Researcher: Which surface does this minibinder cover on its target, a Pseudomonas RelE/ParE family toxin from a type II toxin-antitoxin system?

The target is: MKLWQCLTRCWKRCAGSAALLLEWSDQALNDLADIIDYVEQYNSNASVALQHKVGAATQRLSSIPYGYRAGRVPGTREMVVNPNYLLVYRVNRRIKILTLVHTRRQYPRTSST

The starting binder is: NIHISPEEAAEYERIFNRLYRLAKRNGASLAELFSAYERELEKLGATSPQYLYIFIKYLREAQ

Co-folded model of the target and the binder:
Amino acid sequence: MKLWQCLTRCWKRCAGSAALLLEWSDQALNDLADIIDYVEQYNSNASVALQHKVGAATQRLSSIPYGYRAGRVPGTREMVVNPNYLLVYRVNRRIKILTLVHTRRQYPRTSST
Amino acid sequence: NIHISPEEAAEYERIFNRLYRLAKRNGASLAELFSAYERELEKLGATSPQYLYIFIKYLREAQ
Repeated sequence: MKLWQCLTRCWKRCAGSAALLLEWSDQALNDLADIIDYVEQYNSNASVALQHKVGAATQRLSSIPYGYRAGRVPGTREMVVNPNYLLVYRVNRRIKILTLVHTRRQYPRTSST
Repeated sequence: NIHISPEEAAEYERIFNRLYRLAKRNGASLAELFSAYERELEKLGATSPQYLYIFIKYLREAQ
């Protein structure tokens, strides 16, 4: 569709100046949705607060892509969002949010799981 | 603070549904859909926390 192509094409060109572009992977968006589902069941205010913290974290990340620790998986970095969750990302020509994980869960998991 | 008036919510939902249909028709990824949605909401003055909150809300409802 010409409209869809125009929307995506125009957006990417305009956003590419001084700061690195930040994008989300499908996995990270699904992980966030699952986490929000879980938290919402017990505390709606915590769910909203978590989404605020994730949004703010990604804004800071665009400004300081190398400001957070090297991740457990080679080629990744990890940023603590709150005491319970961290954001796994990589930096290439762009910042890509790869997944969100609970700070107390085992990470990385095996590829078969 | 994520506070959305009923009028804003209706507009944000209409935009999501239109883009969701276009994304499905074009075989776009979830990430591409989010990027398009973020751009449209930015035009309306929404902030980064609002993009994510609203997107996740309507994505879950669409599934």

Modeller: A mostly helical surface, where target residues W24, L29, L32 and V54 form a hydrophobic patch, with polar D26, D37, Q51, H52 and Q59 nearby. All structures and binding effects here are computed predictions, not experimental measurements.

Researcher: The starting design is the current lead. Its L30, in helix 2, touches target D26 and L29 and makes a backbone hydrogen bond to D26. Does L30→F change its hold?

Modeller: Yes, it is predicted to lose much of its hold. No reliable pose emerges, so I can only suggest that the ring is too bulky.

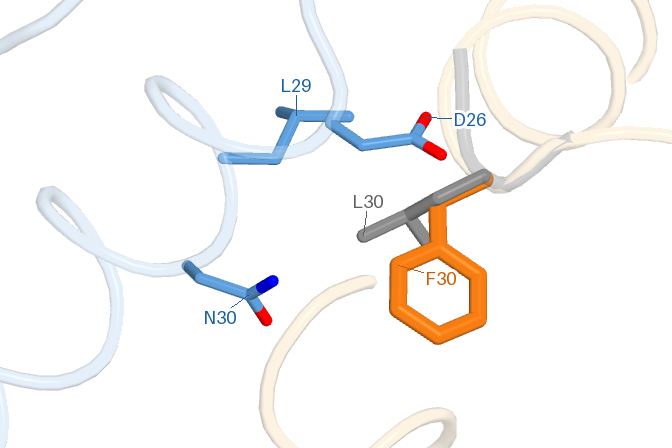
Binder L30→F beside target D26, L29 and N30, with the old side chain gray, the new one orange and target residues blue. Each close-up shows one of several predicted models, with close polar atoms joined by dashes; the text follows the consensus of the predictions, so the two can differ.

Researcher: Would L30→H, at that same contact, bind better or worse than the current lead?

Modeller: Far worse, in the prediction. The binder's placement is again uncertain; a flat, polar ring may be a poor substitute for branched, nonpolar leucine.

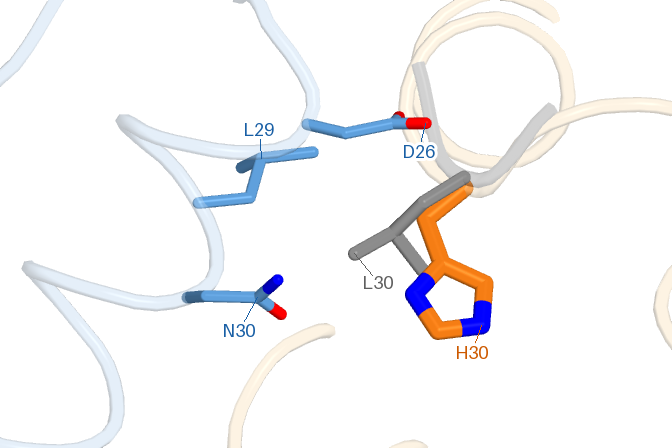
Binder L30→H with target D26, L29 and N30.

Researcher: Binder L33, in helix 2, has no consistent target contact. Does L33→Y weaken the interaction?

Modeller: Yes, the modelled interaction weakens sharply. Tyrosine only grazes target W4, which doesn't explain the loss. It might disturb the binder's own packing.

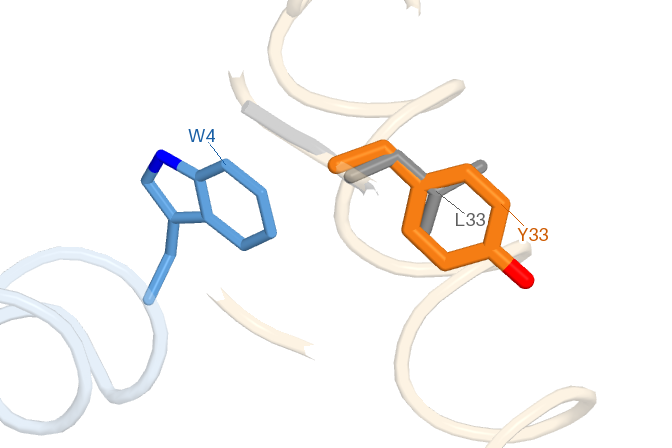
Binder L33→Y with target W4.

Researcher: Back at the leucine against target D26 and L29, does L30→E alter the hold?

Modeller: Yes, the predicted hold is far weaker, with no dependable pose. Glutamate could repel target D26, but the ring swaps fare badly too, suggesting a need for leucine's shape and nonpolar character.

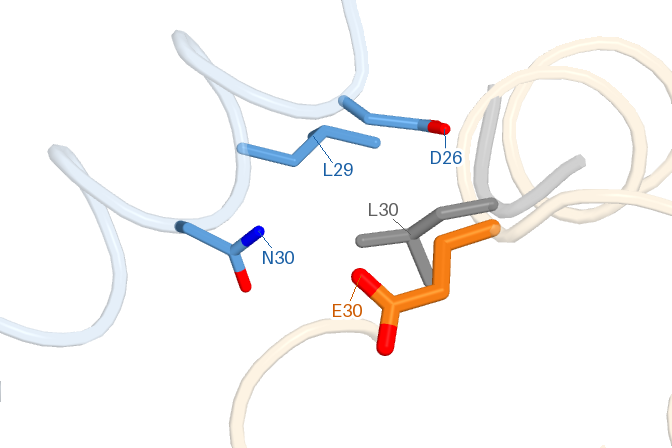
Binder L30→E with target D26, L29 and N30.

Researcher: Binder F34, in helix 2, rests against target W24 and L29. Would F34→K bind better or worse?

Modeller: It is expected to bind far worse. Lysine reaches the same residues, but binder P49 loses target H52 and binder I56 loses target A33. Burying a charge on this patch is probably costly.

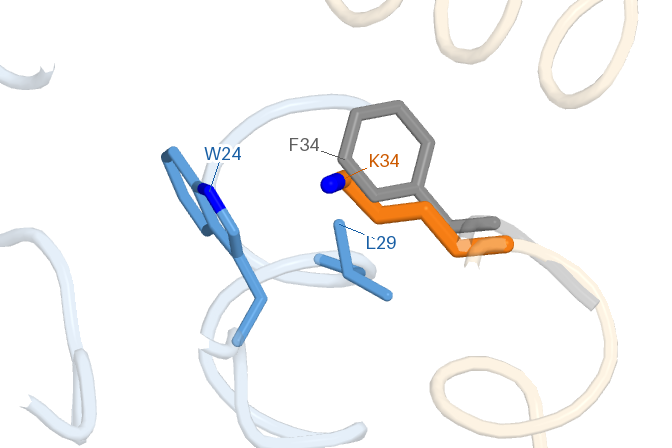
Binder F34→K with target W24 and L29.

Researcher: Binder S29, in a loop, just brushes target D26. Does S29→I weaken the interaction?

Modeller: Yes, predicted binding drops steeply. Isoleucine presses against target D26, while binder I56 loses target A33. A small polar residue may better suit this spot, beside an acid and just before helix 2.

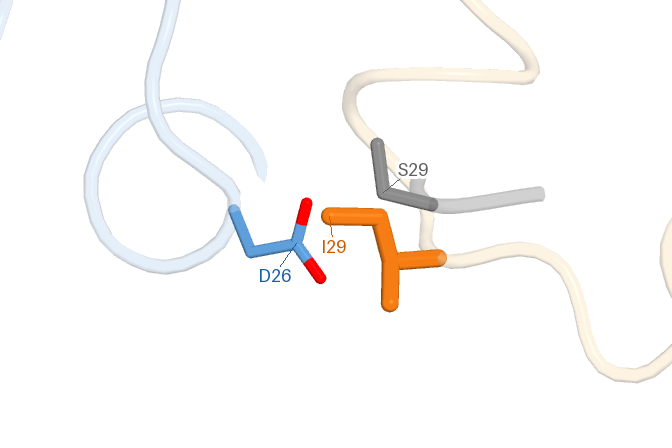
Binder S29→I with target D26.

Researcher: Binder N26, in helix 1, makes no lasting target contact. Does the N26→W variant hold on any differently?

Modeller: Not really; the computed hold is about the same. Tryptophan meets target L3, and binder P49 trades target H52 for Q59, apparently without net benefit.

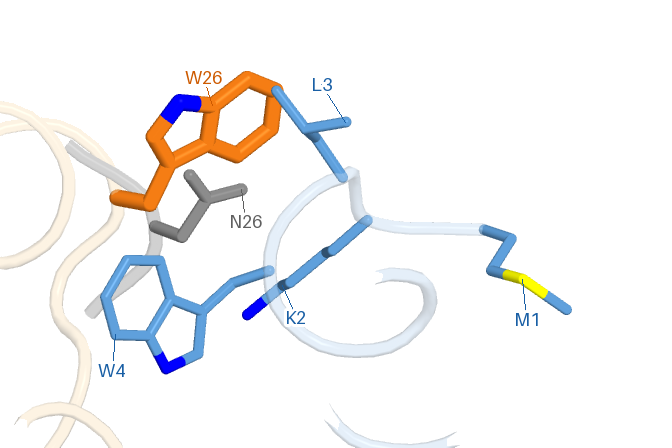
Binder N26→W with target M1, K2, L3 and W4.

Researcher: Binder E32, in helix 2, also lacks a regular target partner. Would E32→W bind better or worse?

Modeller: Neither; predicted binding is about the same. Tryptophan finds no stable contact either, so its bulk probably goes unused. Binder L30 loses target L29, and binder P49 loses target H52, at little apparent cost.

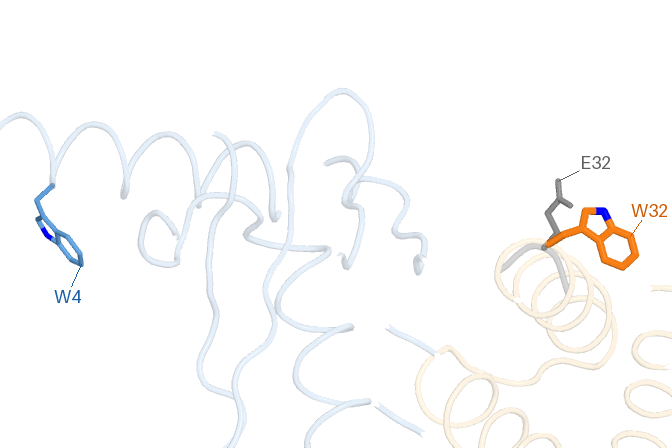
Binder E32→W with target W4.

Researcher: Binder L52, in helix 3, nestles against target W24, L32 and V54. Does L52→N weaken the interaction?

Modeller: Yes, severely in the prediction, and no trustworthy pose remains. Asparagine's polar amide is probably ill suited to these hydrophobic neighbours. The starting design is still the current lead.

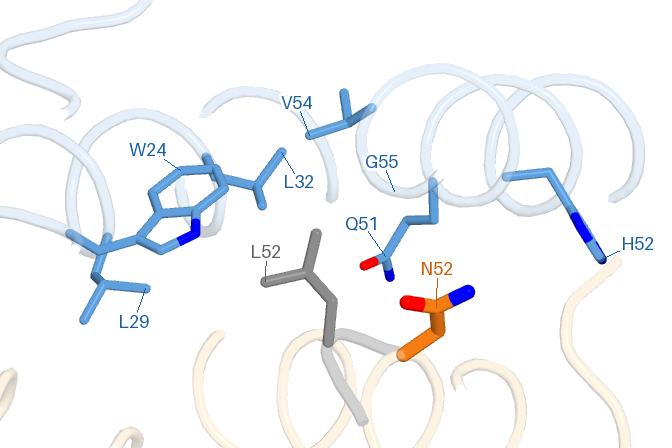
Binder L52→N, laid onto the earlier design's pose, with target residues including W24, L32 and V54.

Researcher: Binder I56, in helix 3, touches target L32 and A33. If we swap in I56→M, does the hold change?

Modeller: Yes, it is predicted to hold on better, and becomes the current lead. Methionine keeps those contacts and adds target L29 and I36, probably because its longer, flexible chain reaches further across the patch. That seems to outweigh lost packing of binder L30, F55 and R60 against target D26, L29 and D37, respectively.

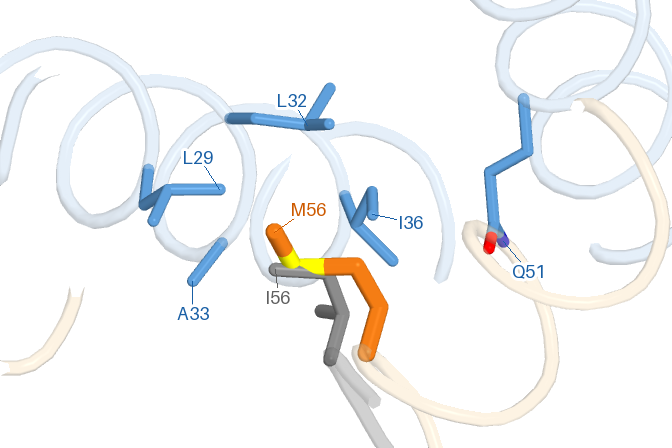
Binder I56→M with target L29, L32, A33, I36 and Q51.

Researcher: Binder E42, in helix 2, has no persistent target contact. Would E42→V bind better or worse than the current lead?

Modeller: Better, by prediction, so it is carried forward alongside binder M56. Valine makes no lasting contact either, although binder P49 gains target A56. The effect may be indirect; the contacts leave its cause unclear.

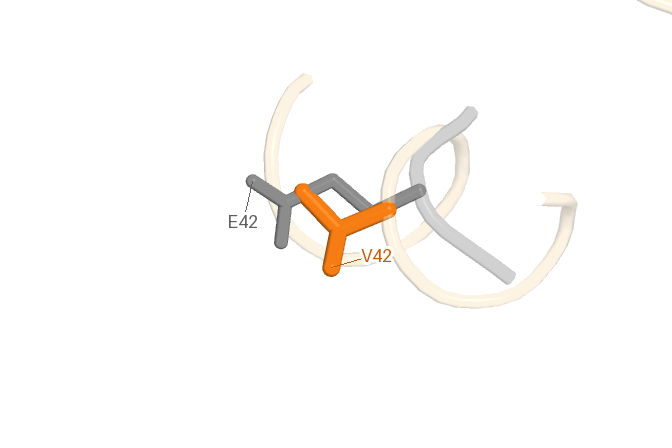
Binder E42→V, with no target residue close enough to draw.

Researcher: Does F34→L, replacing the binder's ring against target W24 and L29, weaken the interaction?

Modeller: Yes, the modelled interaction weakens. Leucine touches both, and binder L30 regains packing against target D26, but binder P49 loses target A56 and binder M56 loses target L29. Taken with lysine, this suggests that nonpolar character helps here and a broad aromatic face helps more.

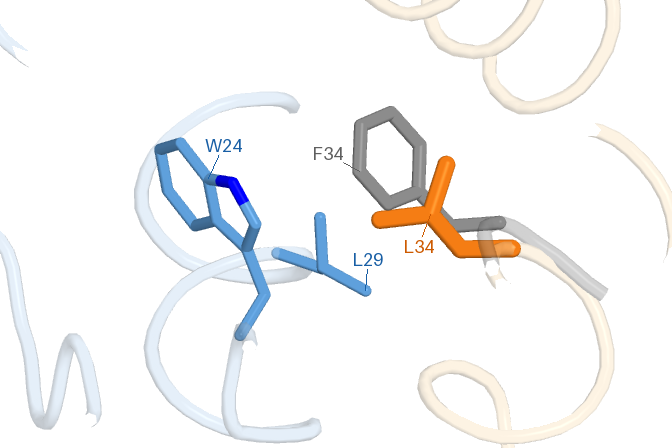
Binder F34→L with target W24 and L29.

Researcher: Binder P49, in helix 3, now lies against target G55 and A56. Does P49→E change the hold?

Modeller: Not really; the expected hold is much as before, so proline stays. Glutamate keeps both contacts, though binder S48 loses a hydrogen bond to target T58. This packing apparently doesn't require proline's ring.

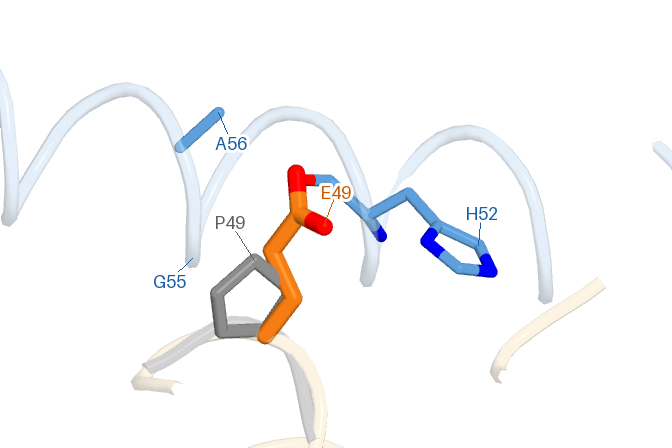
Binder P49→E, with the old binder laid onto the new pose, beside target H52, G55 and A56.

Researcher: Binder M56 spans target L29, L32, A33 and I36. Would M56→R bind better or worse?

Modeller: Far worse, as modelled. Arginine keeps target A33 and I36 and forms a salt bridge with D37, but leaves L29 and L32. The pose shifts: binder N1 and R60 gain contacts, including a salt bridge from R60 to target D34, while binder S48 loses its hydrogen bonds and binder P49 leaves target G55. The new charge pairs probably cannot repay the lost hydrophobic fit.

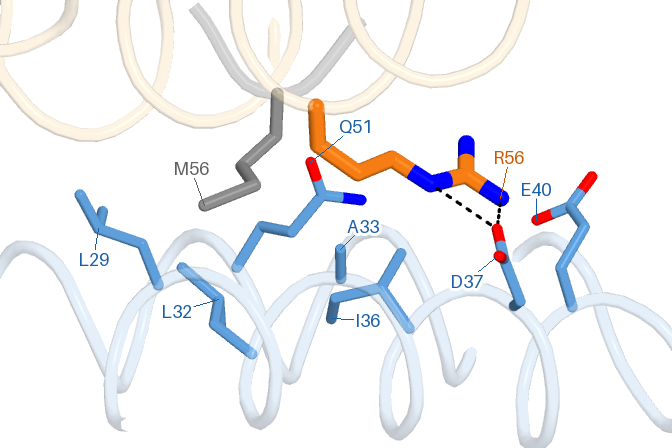
Binder M56→R with target residues including L29, L32, A33, I36 and D37.

Researcher: Binder S48, in helix 3, hydrogen-bonds to target T58 and the backbone of G55, and touches Q59. Does S48→P weaken the interaction?

Modeller: No, the predicted interaction tightens, making this the current lead. Proline gives up those hydrogen bonds and sits against target G55 and Q59. Its rigid ring may fit that surface while steadying the beginning of the helix.

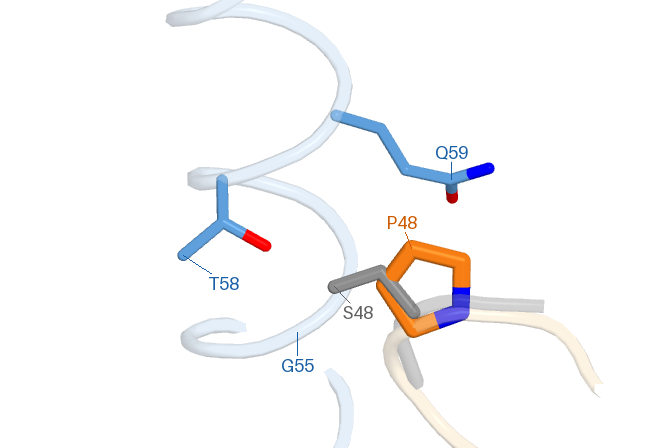
Binder S48→P with target G55, T58 and Q59.

Researcher: Binder Y53, in helix 3, leans on target Q51. Does the Y53→F variant hold on differently?

Modeller: Not really; the computed hold is similar, and tyrosine stays. Phenylalanine keeps target Q51 and adds V48, suggesting that the hydroxyl is dispensable.

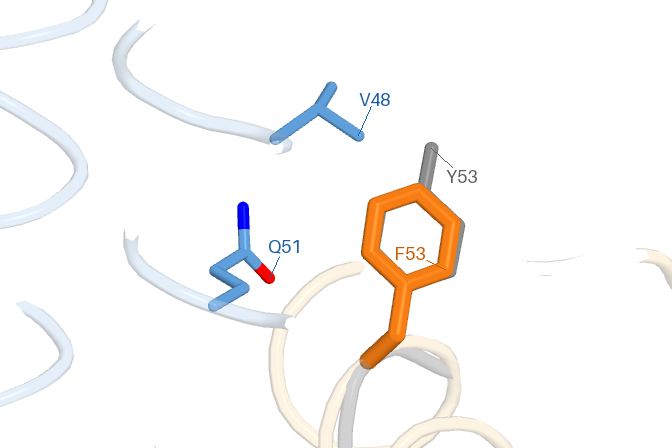
Binder Y53→F, with the old binder laid onto the new pose, beside target V48 and Q51.

Researcher: Binder I2, in a loop, touches target H52. Would I2→L bind better or worse?

Modeller: Neither; about the same in the prediction, so isoleucine stays. Leucine also meets target H52, while binder P48 loses target G55. Either branched shape seems adequate.

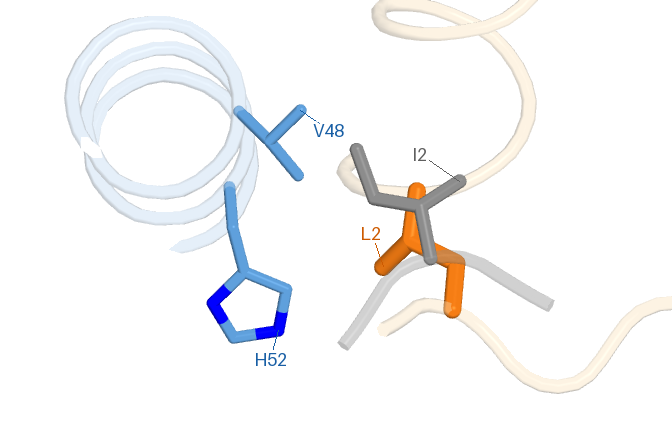
Binder I2→L with target V48 and H52.

Researcher: Which design comes out best overall?

Modeller: The one carrying I56→M, E42→V and S48→P. It is predicted to bind far better than the start, with a confidently modelled interface.

Its sequence is: NIHISPEEAAEYERIFNRLYRLAKRNGASLAELFSAYERELVKLGATPPQYLYIFMKYLREAQ

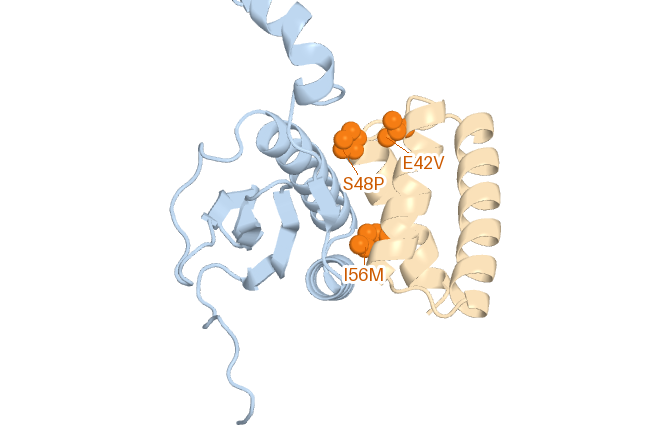
The whole final complex, with the target pale blue, the binder pale orange and side chains that differ from the start as orange spheres.

Researcher: What does this target want from a binder?

Modeller: The predictions favor well-fitted nonpolar side chains on the hydrophobic patch. On the binder, that means leucine at 30 against target L29, phenylalanine at 34 against target W24 and L29, leucine at 52 against target W24, L32 and V54, and methionine at 56 reaching from target L29 to I36.

Around that core, the favored design has backbone hydrogen bonds from binder L30 and A31 to target D26, and a salt bridge from binder R60 to target D37. The predictions prefer proline at binder position 48 and, away from the interface, valine at 42, while positions 2, 49 and 53 tolerate the swaps tried.

They argue against charged or polar replacements at the binder's core contacts, rings at 30, a smaller leucine at 34, isoleucine at 29 and tyrosine at 33. An added contact or salt bridge is not enough to improve predicted binding when it comes at the expense of the hydrophobic fit.